# An antibody Fv against a YlxR domain-containing protein

The binder covers a helix near the C terminus of a YlxR domain-containing protein from Chloroflexota, along with a neighbouring strand and its flanking loops.

Target sequence: MAKNKHIPLRTCVSCGKKTAKRELLRIVATPSVGIVVDSSGRVNGRGAYVCRDGDCGSDGLHRGRVEHVLRVKLEDDNWNELTDSIIQFVETSR

Starting Fv: VH: QVQLQESGPGLVKPSQTLSLTCSFSGFSLSTRGEYVGWIRQPSGKGLEWLAHINWKDHKYYNPSLKSRLTISKDTSKNQVSLKITSVTAADTAVYFCARLGHSKDNPGSWGQGTLVTVSS VL: DIQMTQSTSSLSASVGDRVTITCRASQSFTNNVNWYQQKPGKAVKLLIYWTSKLQSGVPSRFSGSGSGTDYTLTISSLQQEDFATYFCQQTFKPPYTFGQGTKLEIK

Modelled complex:
């Protein structure tokens, strides 16, 4: 019990690992712009979280699961933009 | 040492197709997270992003020009090409090739630019 | 389309001055502004990416900040080699538009 009260935890949408929110990369569905990577944590919208390392943001990221968690339907271009953006953030955050 | 060099025709007649090639060294477009693209600048004016292509061959185009643009890469030759169809005087500009990906090893390198003039 | 506006087209300053260049977005976003330096006859140089990240090899006197619609590039102590034209760019969504530029001139 108590863990969620002191350290906010989130679950990686790819691998299911539960860890501290700040260790994960947030992606967000917004009504006006679509799906974006949210490095600030301040973008309004439904969020999903992914590990910042390994293949969770790349080969291990599945469109259907992301669509389910965020309650959106993605076209191929939206999916490519999202996955490319995740990789950009991961590569530049190292 | 990263270098990019643009190659183009210099002068193109209206309605023809403008073809540009970027040859680069010091990095590979097969490397994860790498993007190469094209920006142009008409004389005395601002910069306009045209297109870029990444290591996964995902292609991104300026929507206002998309019907006229084709970007492609040849990873084995370290080259990226841009074609612009049906050119007019409005396409007269300096064309820059640039490494657009971000990493601690990426200095954000641009080529020196190549002038293309559209004139009859 | 997101428009980026640099309201000051030209700015005069002296070596040693603190200089701030501003850029306003027509639409709110976060963390997706780049700053570039252009000098005649030289390759354009990326200074700042993701609003505040200093690009490798760029002097620490350059810094970037901002959020929402308002973004700034700051040069803490202007050097002779810093006289150039500076452009902002949003990288949030296509087309990745640039500001009109701010030319920094010797006073």

All structures and effects on binding here are computed, not measured. Numbering runs sequentially along each chain and follows no antibody scheme. Binder residues are marked heavy or light, and their contact partners belong to the target.

At the start, heavy CDR-H2 gathers around Asp84 on the target helix, also reaching Asn80, Glu81 and Ile87. Heavy CDR-H1, heavy CDR-H3 and the light CDR-L2 region cover the stretch from Ile87 to Thr92. Beside the helix, the light chain meets Val33, Val36 and Ser39. Each candidate is built on the reference, the best design so far, and compared with it.

## The heavy-chain loops along the helix

Heavy Gly33Phe adds a ring to a CDR-H1 glycine whose backbone hydrogen-bonds to Gln88. In the prediction, it appears to impair binding severely. No reliable bound arrangement emerges, so new contacts cannot be assigned. A backbone this close to the helix may leave no room for a ring.

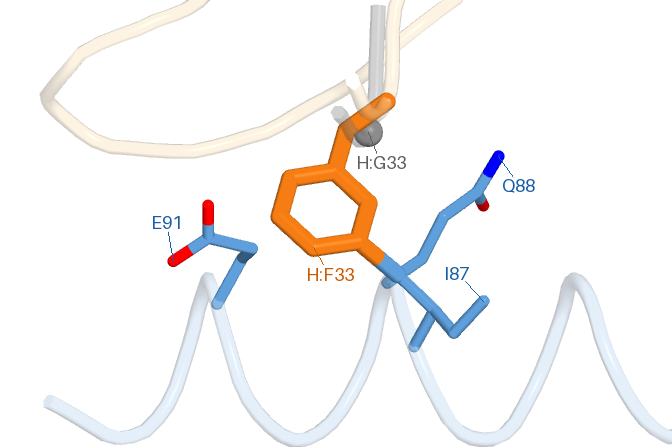
Heavy Gly33Phe, with the old residue in gray, the new side chain in orange and target Ile87, Gln88 and Glu91 in blue. Throughout, dashed lines are the polar contacts of just the one model drawn; a bond that most other predictions lack is treated as absent in the text.

Heavy Asn54His + Tyr60Lys + His102Tyr + Ser103His alters two loops. Heavy Asn54 and Tyr60 hydrogen-bond to Asp84, and the tyrosine lies against Glu81. Heavy His102 bonds to Gln88 through its backbone and rests on Thr92, which heavy Ser103 grazes. The combination is predicted to reduce affinity greatly. Its placement is uncertain, and although disturbing two Asp84 partners is a plausible cause, no swap is isolated.

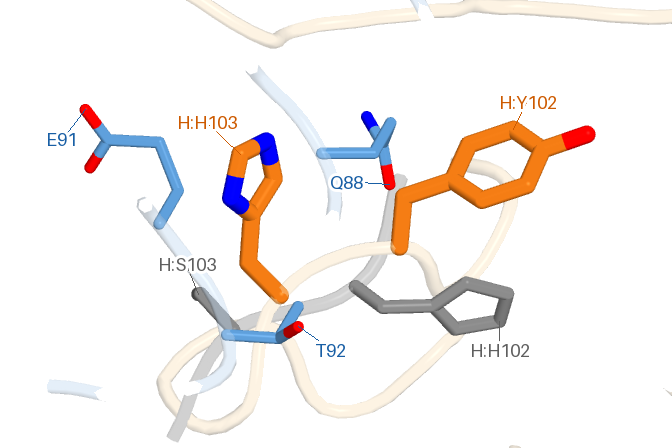
Heavy His102Tyr + Ser103His, laid onto the earlier pose beside target Gln88, Glu91 and Thr92.

Heavy Gly33Tyr again replaces the glycine bonded to Gln88. For this binder, it strongly hinders modelled binding and leaves no dependable complex. Tyrosine fares like phenylalanine, which suggests that bulk or lost backbone freedom is the problem.

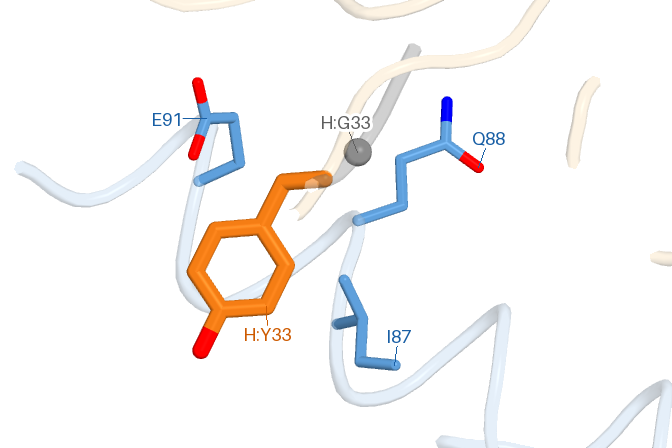
Heavy Gly33Tyr beside target Ile87, Gln88 and Glu91.

The next candidate joins heavy His102Ile + Lys104Asp with light Tyr49Arg + Phe92Val. Heavy His102 meets Gln88 and Thr92, heavy Lys104 brushes Arg94, light Tyr49 rests on Thr92, and light Phe92 covers Val33 and Val36. Against the reference, its predicted binding is far worse. The new contacts are unresolved, but losing aromatic packing at several sites could explain the drop.

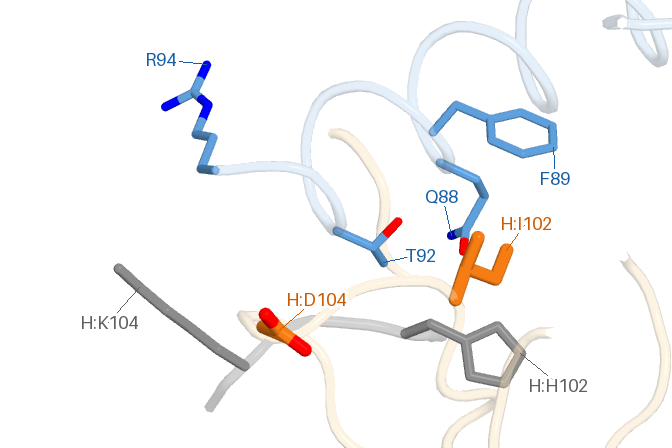
Heavy His102Ile + Lys104Asp, laid onto the earlier pose beside target Gln88, Phe89, Thr92 and Arg94.

Heavy Arg32Lys + Gly33Phe + Tyr60Trp comes with light Tyr49Phe. Heavy Arg32 lies on Ile87 and salt-bridges Glu91, heavy Gly33 bonds to Gln88, heavy Tyr60 meets Glu81 and Asp84, and light Tyr49 touches Thr92. Together the swaps appear to impair computed binding severely, with no settled placement. Heavy Gly33Phe does that alone, so little can be inferred about the others.

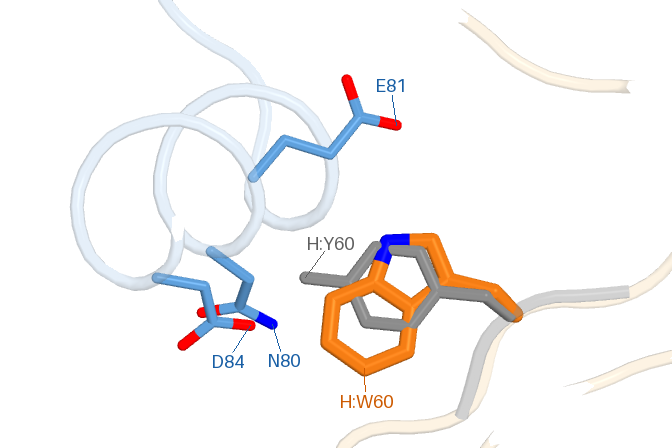
Heavy Tyr60Trp, laid onto the earlier pose beside target Asn80, Glu81 and Asp84.

Heavy Asn54Arg replaces a neutral hydrogen-bond partner of Asp84 with a cation. It is predicted to be a strongly affinity-reducing change, and it yields no trustworthy complex. Despite its complementary charge, arginine is probably too long for this crowded site.

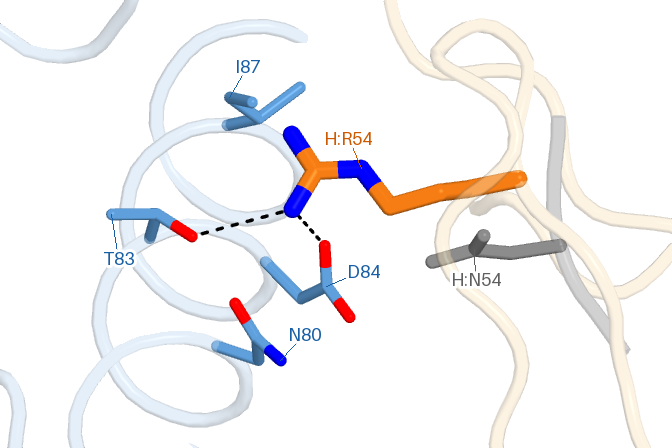
Heavy Asn54Arg beside target Asn80, Thr83, Asp84 and Ile87.

Heavy Gly101Tyr + Lys104Tyr changes CDR-H3 residues that only skim Gln88 and Arg94, respectively. The pair greatly hinders predicted binding. Such faint contacts do not explain the loss, and the new ones are unknown, though replacing glycine may distort the loop.

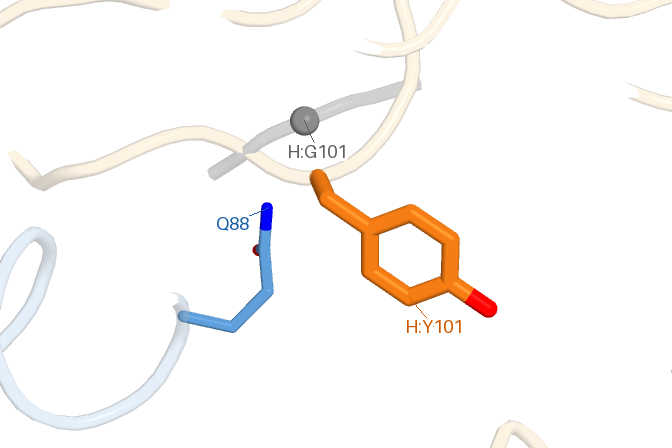
Heavy Gly101Tyr, laid onto the earlier pose beside target Gln88.

Heavy Tyr60Asn + His102Leu + Ser103Asn + Lys104Tyr replaces the tyrosine at Glu81 and Asp84, the histidine at Gln88 and Thr92, and two residues grazing Thr92 and Arg94. Its computed binding falls far below that of the reference, and the complex is ill defined. One possible contribution is that asparagine cannot match the tyrosine's reach to Asp84.

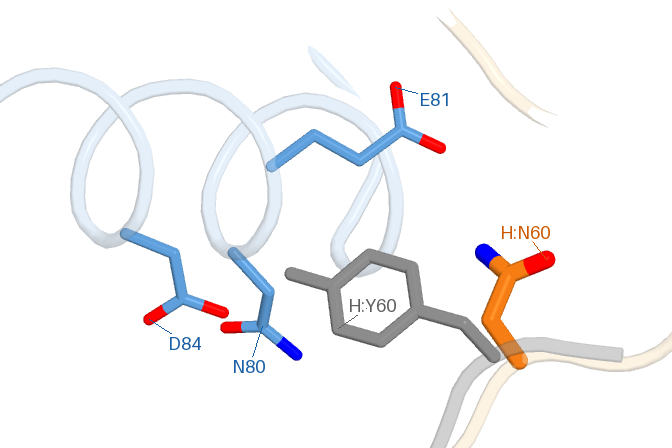
Heavy Tyr60Asn, laid onto the earlier pose beside target Asn80, Glu81 and Asp84.

Heavy Asn54His + Lys104Asp changes an Asp84 hydrogen-bond partner and the lysine near Arg94. It appears to impair modelled binding severely, leaving no reliable contacts to inspect. Every candidate that alters either position fares poorly, so either swap could be responsible.

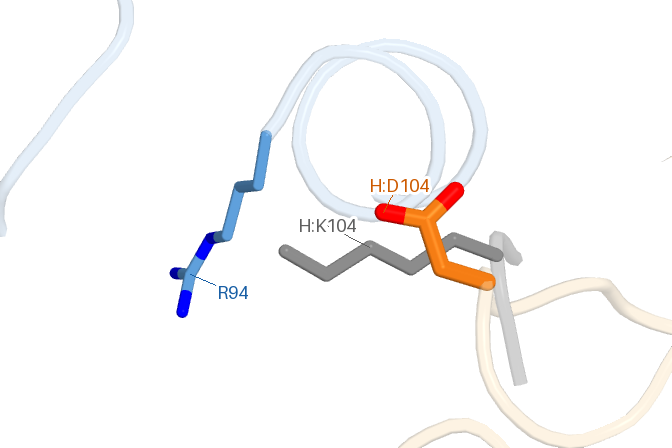
Heavy Lys104Asp, laid onto the earlier pose beside target Arg94.

Heavy Lys56Arg exchanges the cation in a salt bridge with Asp84. It is predicted to enhance affinity, and the candidate becomes the reference. The arginine keeps the bridge and adds a hydrogen bond to Thr83, while heavy Tyr35 stops packing against Gln88. The broad guanidinium group probably helps by offering more hydrogen-bond donors with the same charge.

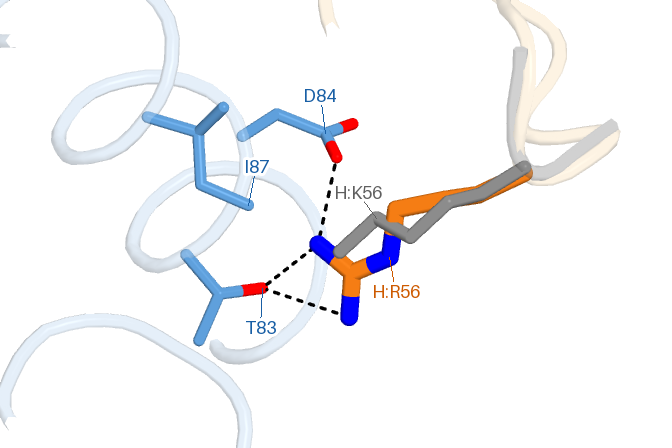
Heavy Lys56Arg beside target Thr83, Asp84 and Ile87.

## CDR-H3 and the C-terminal turns of the helix

Heavy His102Tyr + light Asn32Pro replaces a histidine that now only grazes Gln88, Glu91 and Thr92, and an asparagine with no lasting target contact. The pair helps predicted binding and is carried forward. The backbone of heavy Tyr102 hydrogen-bonds to Thr92, while light Pro32 has no steady partner. Light Lys53 gains packing against Ser93, and light Phe92 loses Val33. The Fv may sit better on the end of the helix, but neither swap can be credited alone.

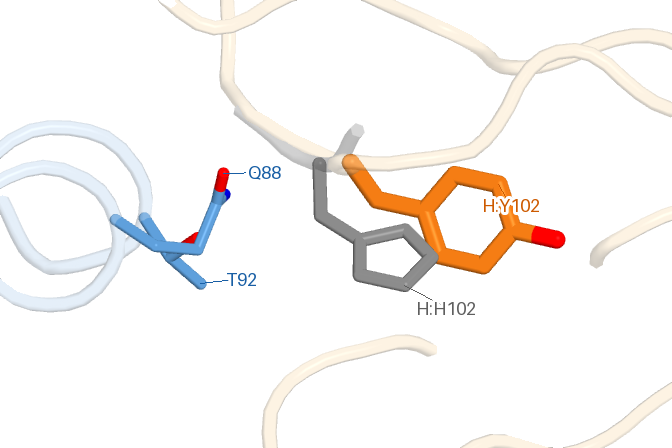
Heavy His102Tyr beside target Gln88 and Thr92.

Heavy Gly101Ser adds a small polar side chain where glycine brushes Gln88. Its binding is predicted to be worse than that of the reference. The serine finds no stable partner, heavy His58 loses a hydrogen bond to Asn80, and light Lys53 stops packing against Ser93. These distant losses suggest that a changed loop shape shifts the whole Fv.

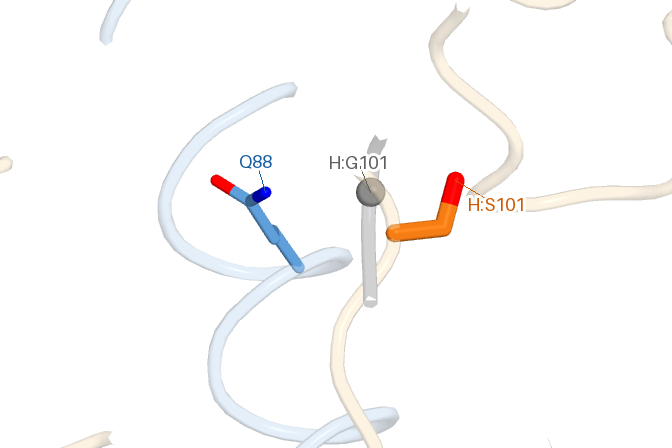
Heavy Gly101Ser beside target Gln88.

In heavy Glu34Met + Leu100Trp + Tyr102Val + Pro107Arg, only the outgoing tyrosine has a steady contact, its backbone bond to Thr92. The set appears to improve computed binding and becomes the reference. Heavy Val102 keeps that bond and nestles against Gln88 and Glu91. Heavy Arg107 grazes Glu91 and Thr92, while heavy Met34 and Trp100 make no lasting contact.

Elsewhere, heavy Tyr60 and light Lys93 gain hydrogen bonds to the backbones of Asn80 and Val33, respectively, and the backbone of light Thr91 bonds to Gln88. The compact valine may allow a closer fit, although the other swaps could contribute by reshaping the loops.

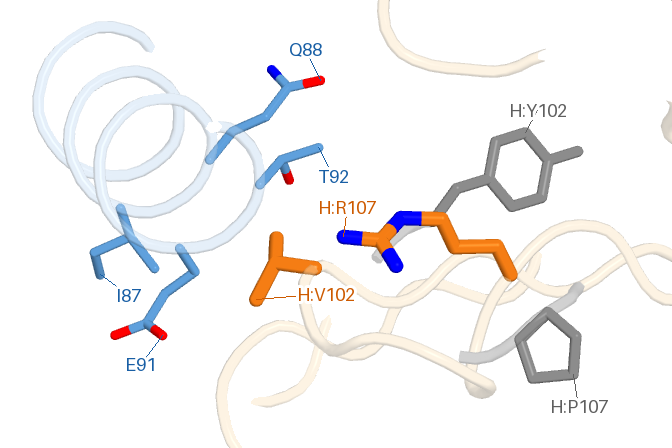
Heavy Tyr102Val + Pro107Arg beside target Ile87, Gln88, Glu91 and Thr92, with the earlier binder laid onto the candidate's pose.

## The acidic patch and the light-chain contacts

Heavy Arg56Tyr + light Tyr49Val replaces the arginine bridging to Asp84 and the ring lying on Thr92. The change is predicted to reduce affinity sharply, and no firm placement results. Losing the charge, shrinking the packing surface or both could account for it.

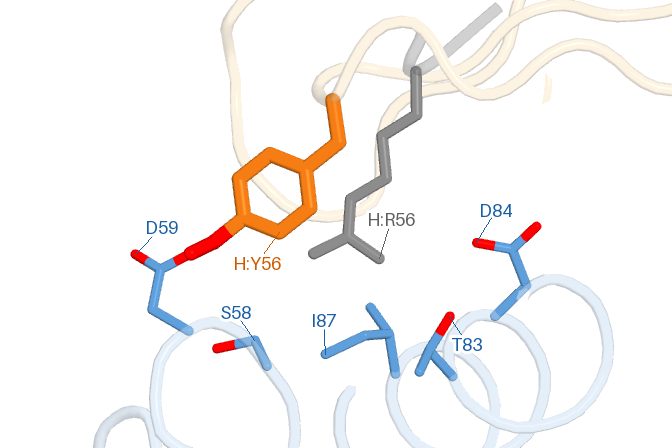
Heavy Arg56Tyr beside target Ser58, Asp59, Thr83, Asp84 and Ile87.

Heavy Arg56Asp + light Pro32Ser alters the same salt bridge and a proline that now rests on Phe89. The pair strongly hinders modelled binding, leaving the contacts unresolved. An aspartate facing Asp84 would probably be repelled, though the proline's loss may matter too.

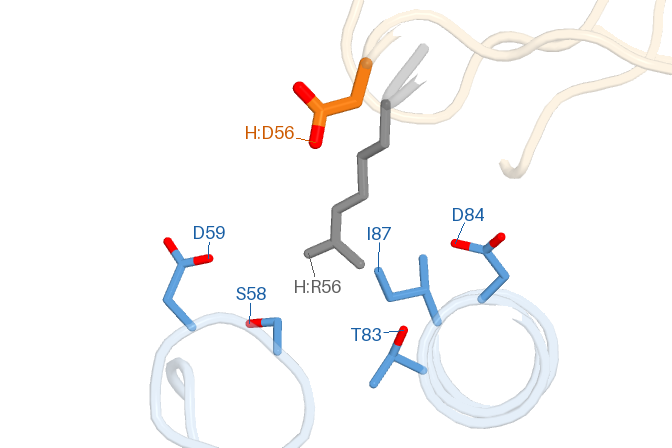
Heavy Arg56Asp, laid onto the earlier pose beside target Ser58, Asp59, Thr83, Asp84 and Ile87.

## Around target Ile87 and Gln88

Heavy Arg32Met + Trp100Leu + Val102Asn comes with light Trp50Tyr. Heavy Arg32 engages Ile87 and Glu91, heavy Trp100 has no steady partner, and heavy Val102 meets Gln88, Glu91 and Thr92. Light Trp50 spans Gln88, Phe89, Thr92 and Ser93. Predicted binding is far worse than for the reference, with no dependable complex. Removing a salt bridge while reducing nonpolar packing is a likely cause.

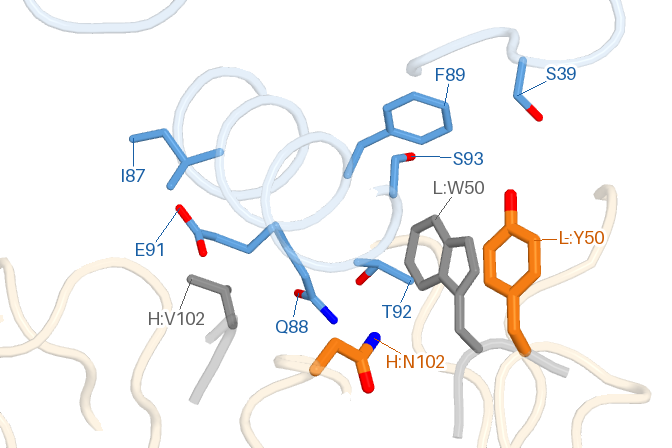
Light Trp50Tyr + heavy Val102Asn beside target Ser39, Ile87, Gln88, Phe89, Glu91, Thr92 and Ser93.

Heavy Tyr35Gly removes a ring that now only brushes Asp84. It appears to improve modelled binding and is kept. The glycine makes no steady contact, but heavy Val102 gains packing against Ile87 and a backbone-to-backbone hydrogen bond with Thr92, while heavy Arg32 leaves Ile87. Removing the ring may give CDR-H3 room to settle against the helix.

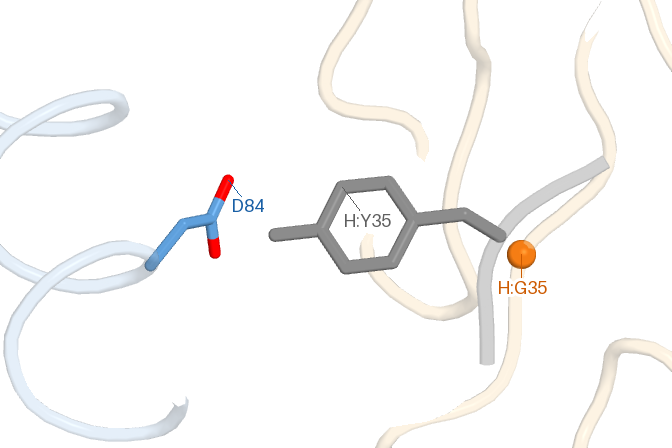
Heavy Tyr35Gly beside target Asp84.

## The whole interface

The best design carries heavy Glu34Met + Tyr35Gly + Lys56Arg + Leu100Trp + His102Val + Pro107Arg and light Asn32Pro. It is predicted to bind far better than the starting Fv, and its modelled interface is well defined.

Final Fv: VH: QVQLQESGPGLVKPSQTLSLTCSFSGFSLSTRGMGVGWIRQPSGKGLEWLAHINWRDHKYYNPSLKSRLTISKDTSKNQVSLKITSVTAADTAVYFCARWGVSKDNRGSWGQGTLVTVSS VL: DIQMTQSTSSLSASVGDRVTITCRASQSFTNPVNWYQQKPGKAVKLLIYWTSKLQSGVPSRFSGSGSGTDYTLTISSLQQEDFATYFCQQTFKPPYTFGQGTKLEIK

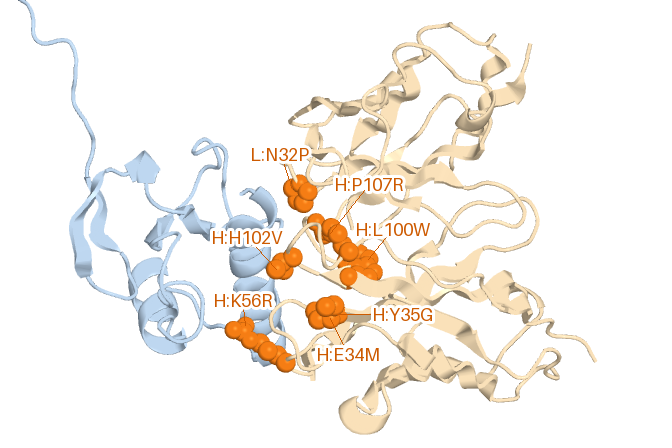
The final complex, with the target in pale blue, the binder in pale orange and side chains that differ from the start as orange spheres.

The predictions favor surrounding target Asp84 with hydrogen-bond donors of suitable reach: a short asparagine at heavy 54, histidine at heavy 58, tyrosine at heavy 60 and a cation at heavy 56, preferably arginine. Heavy Arg32 and light Lys93 supply further positive charges opposite Glu91 and Glu81.

Along the helix they favor close packing, with heavy Trp55 on Ile87 and a compact heavy Val102 against Ile87, Gln88 and Glu91. The broad ring of light Trp50 covers the helix end beside light Tyr49, while light Thr91 and Lys53 hydrogen-bond to Gln88 and Ser93. Light Pro32 and Phe92 offer nonpolar surface to Phe89, and the latter also covers Val36. Many of these preferences rest on modelled contacts or combined swaps only.

The predictions also favor leaving space, with glycine at heavy 33, 35 and 101. They argue against rings at those positions, a long cation at heavy 54, and combinations that strip the positive charge from heavy 56 or replace the aromatic residues packed against the target.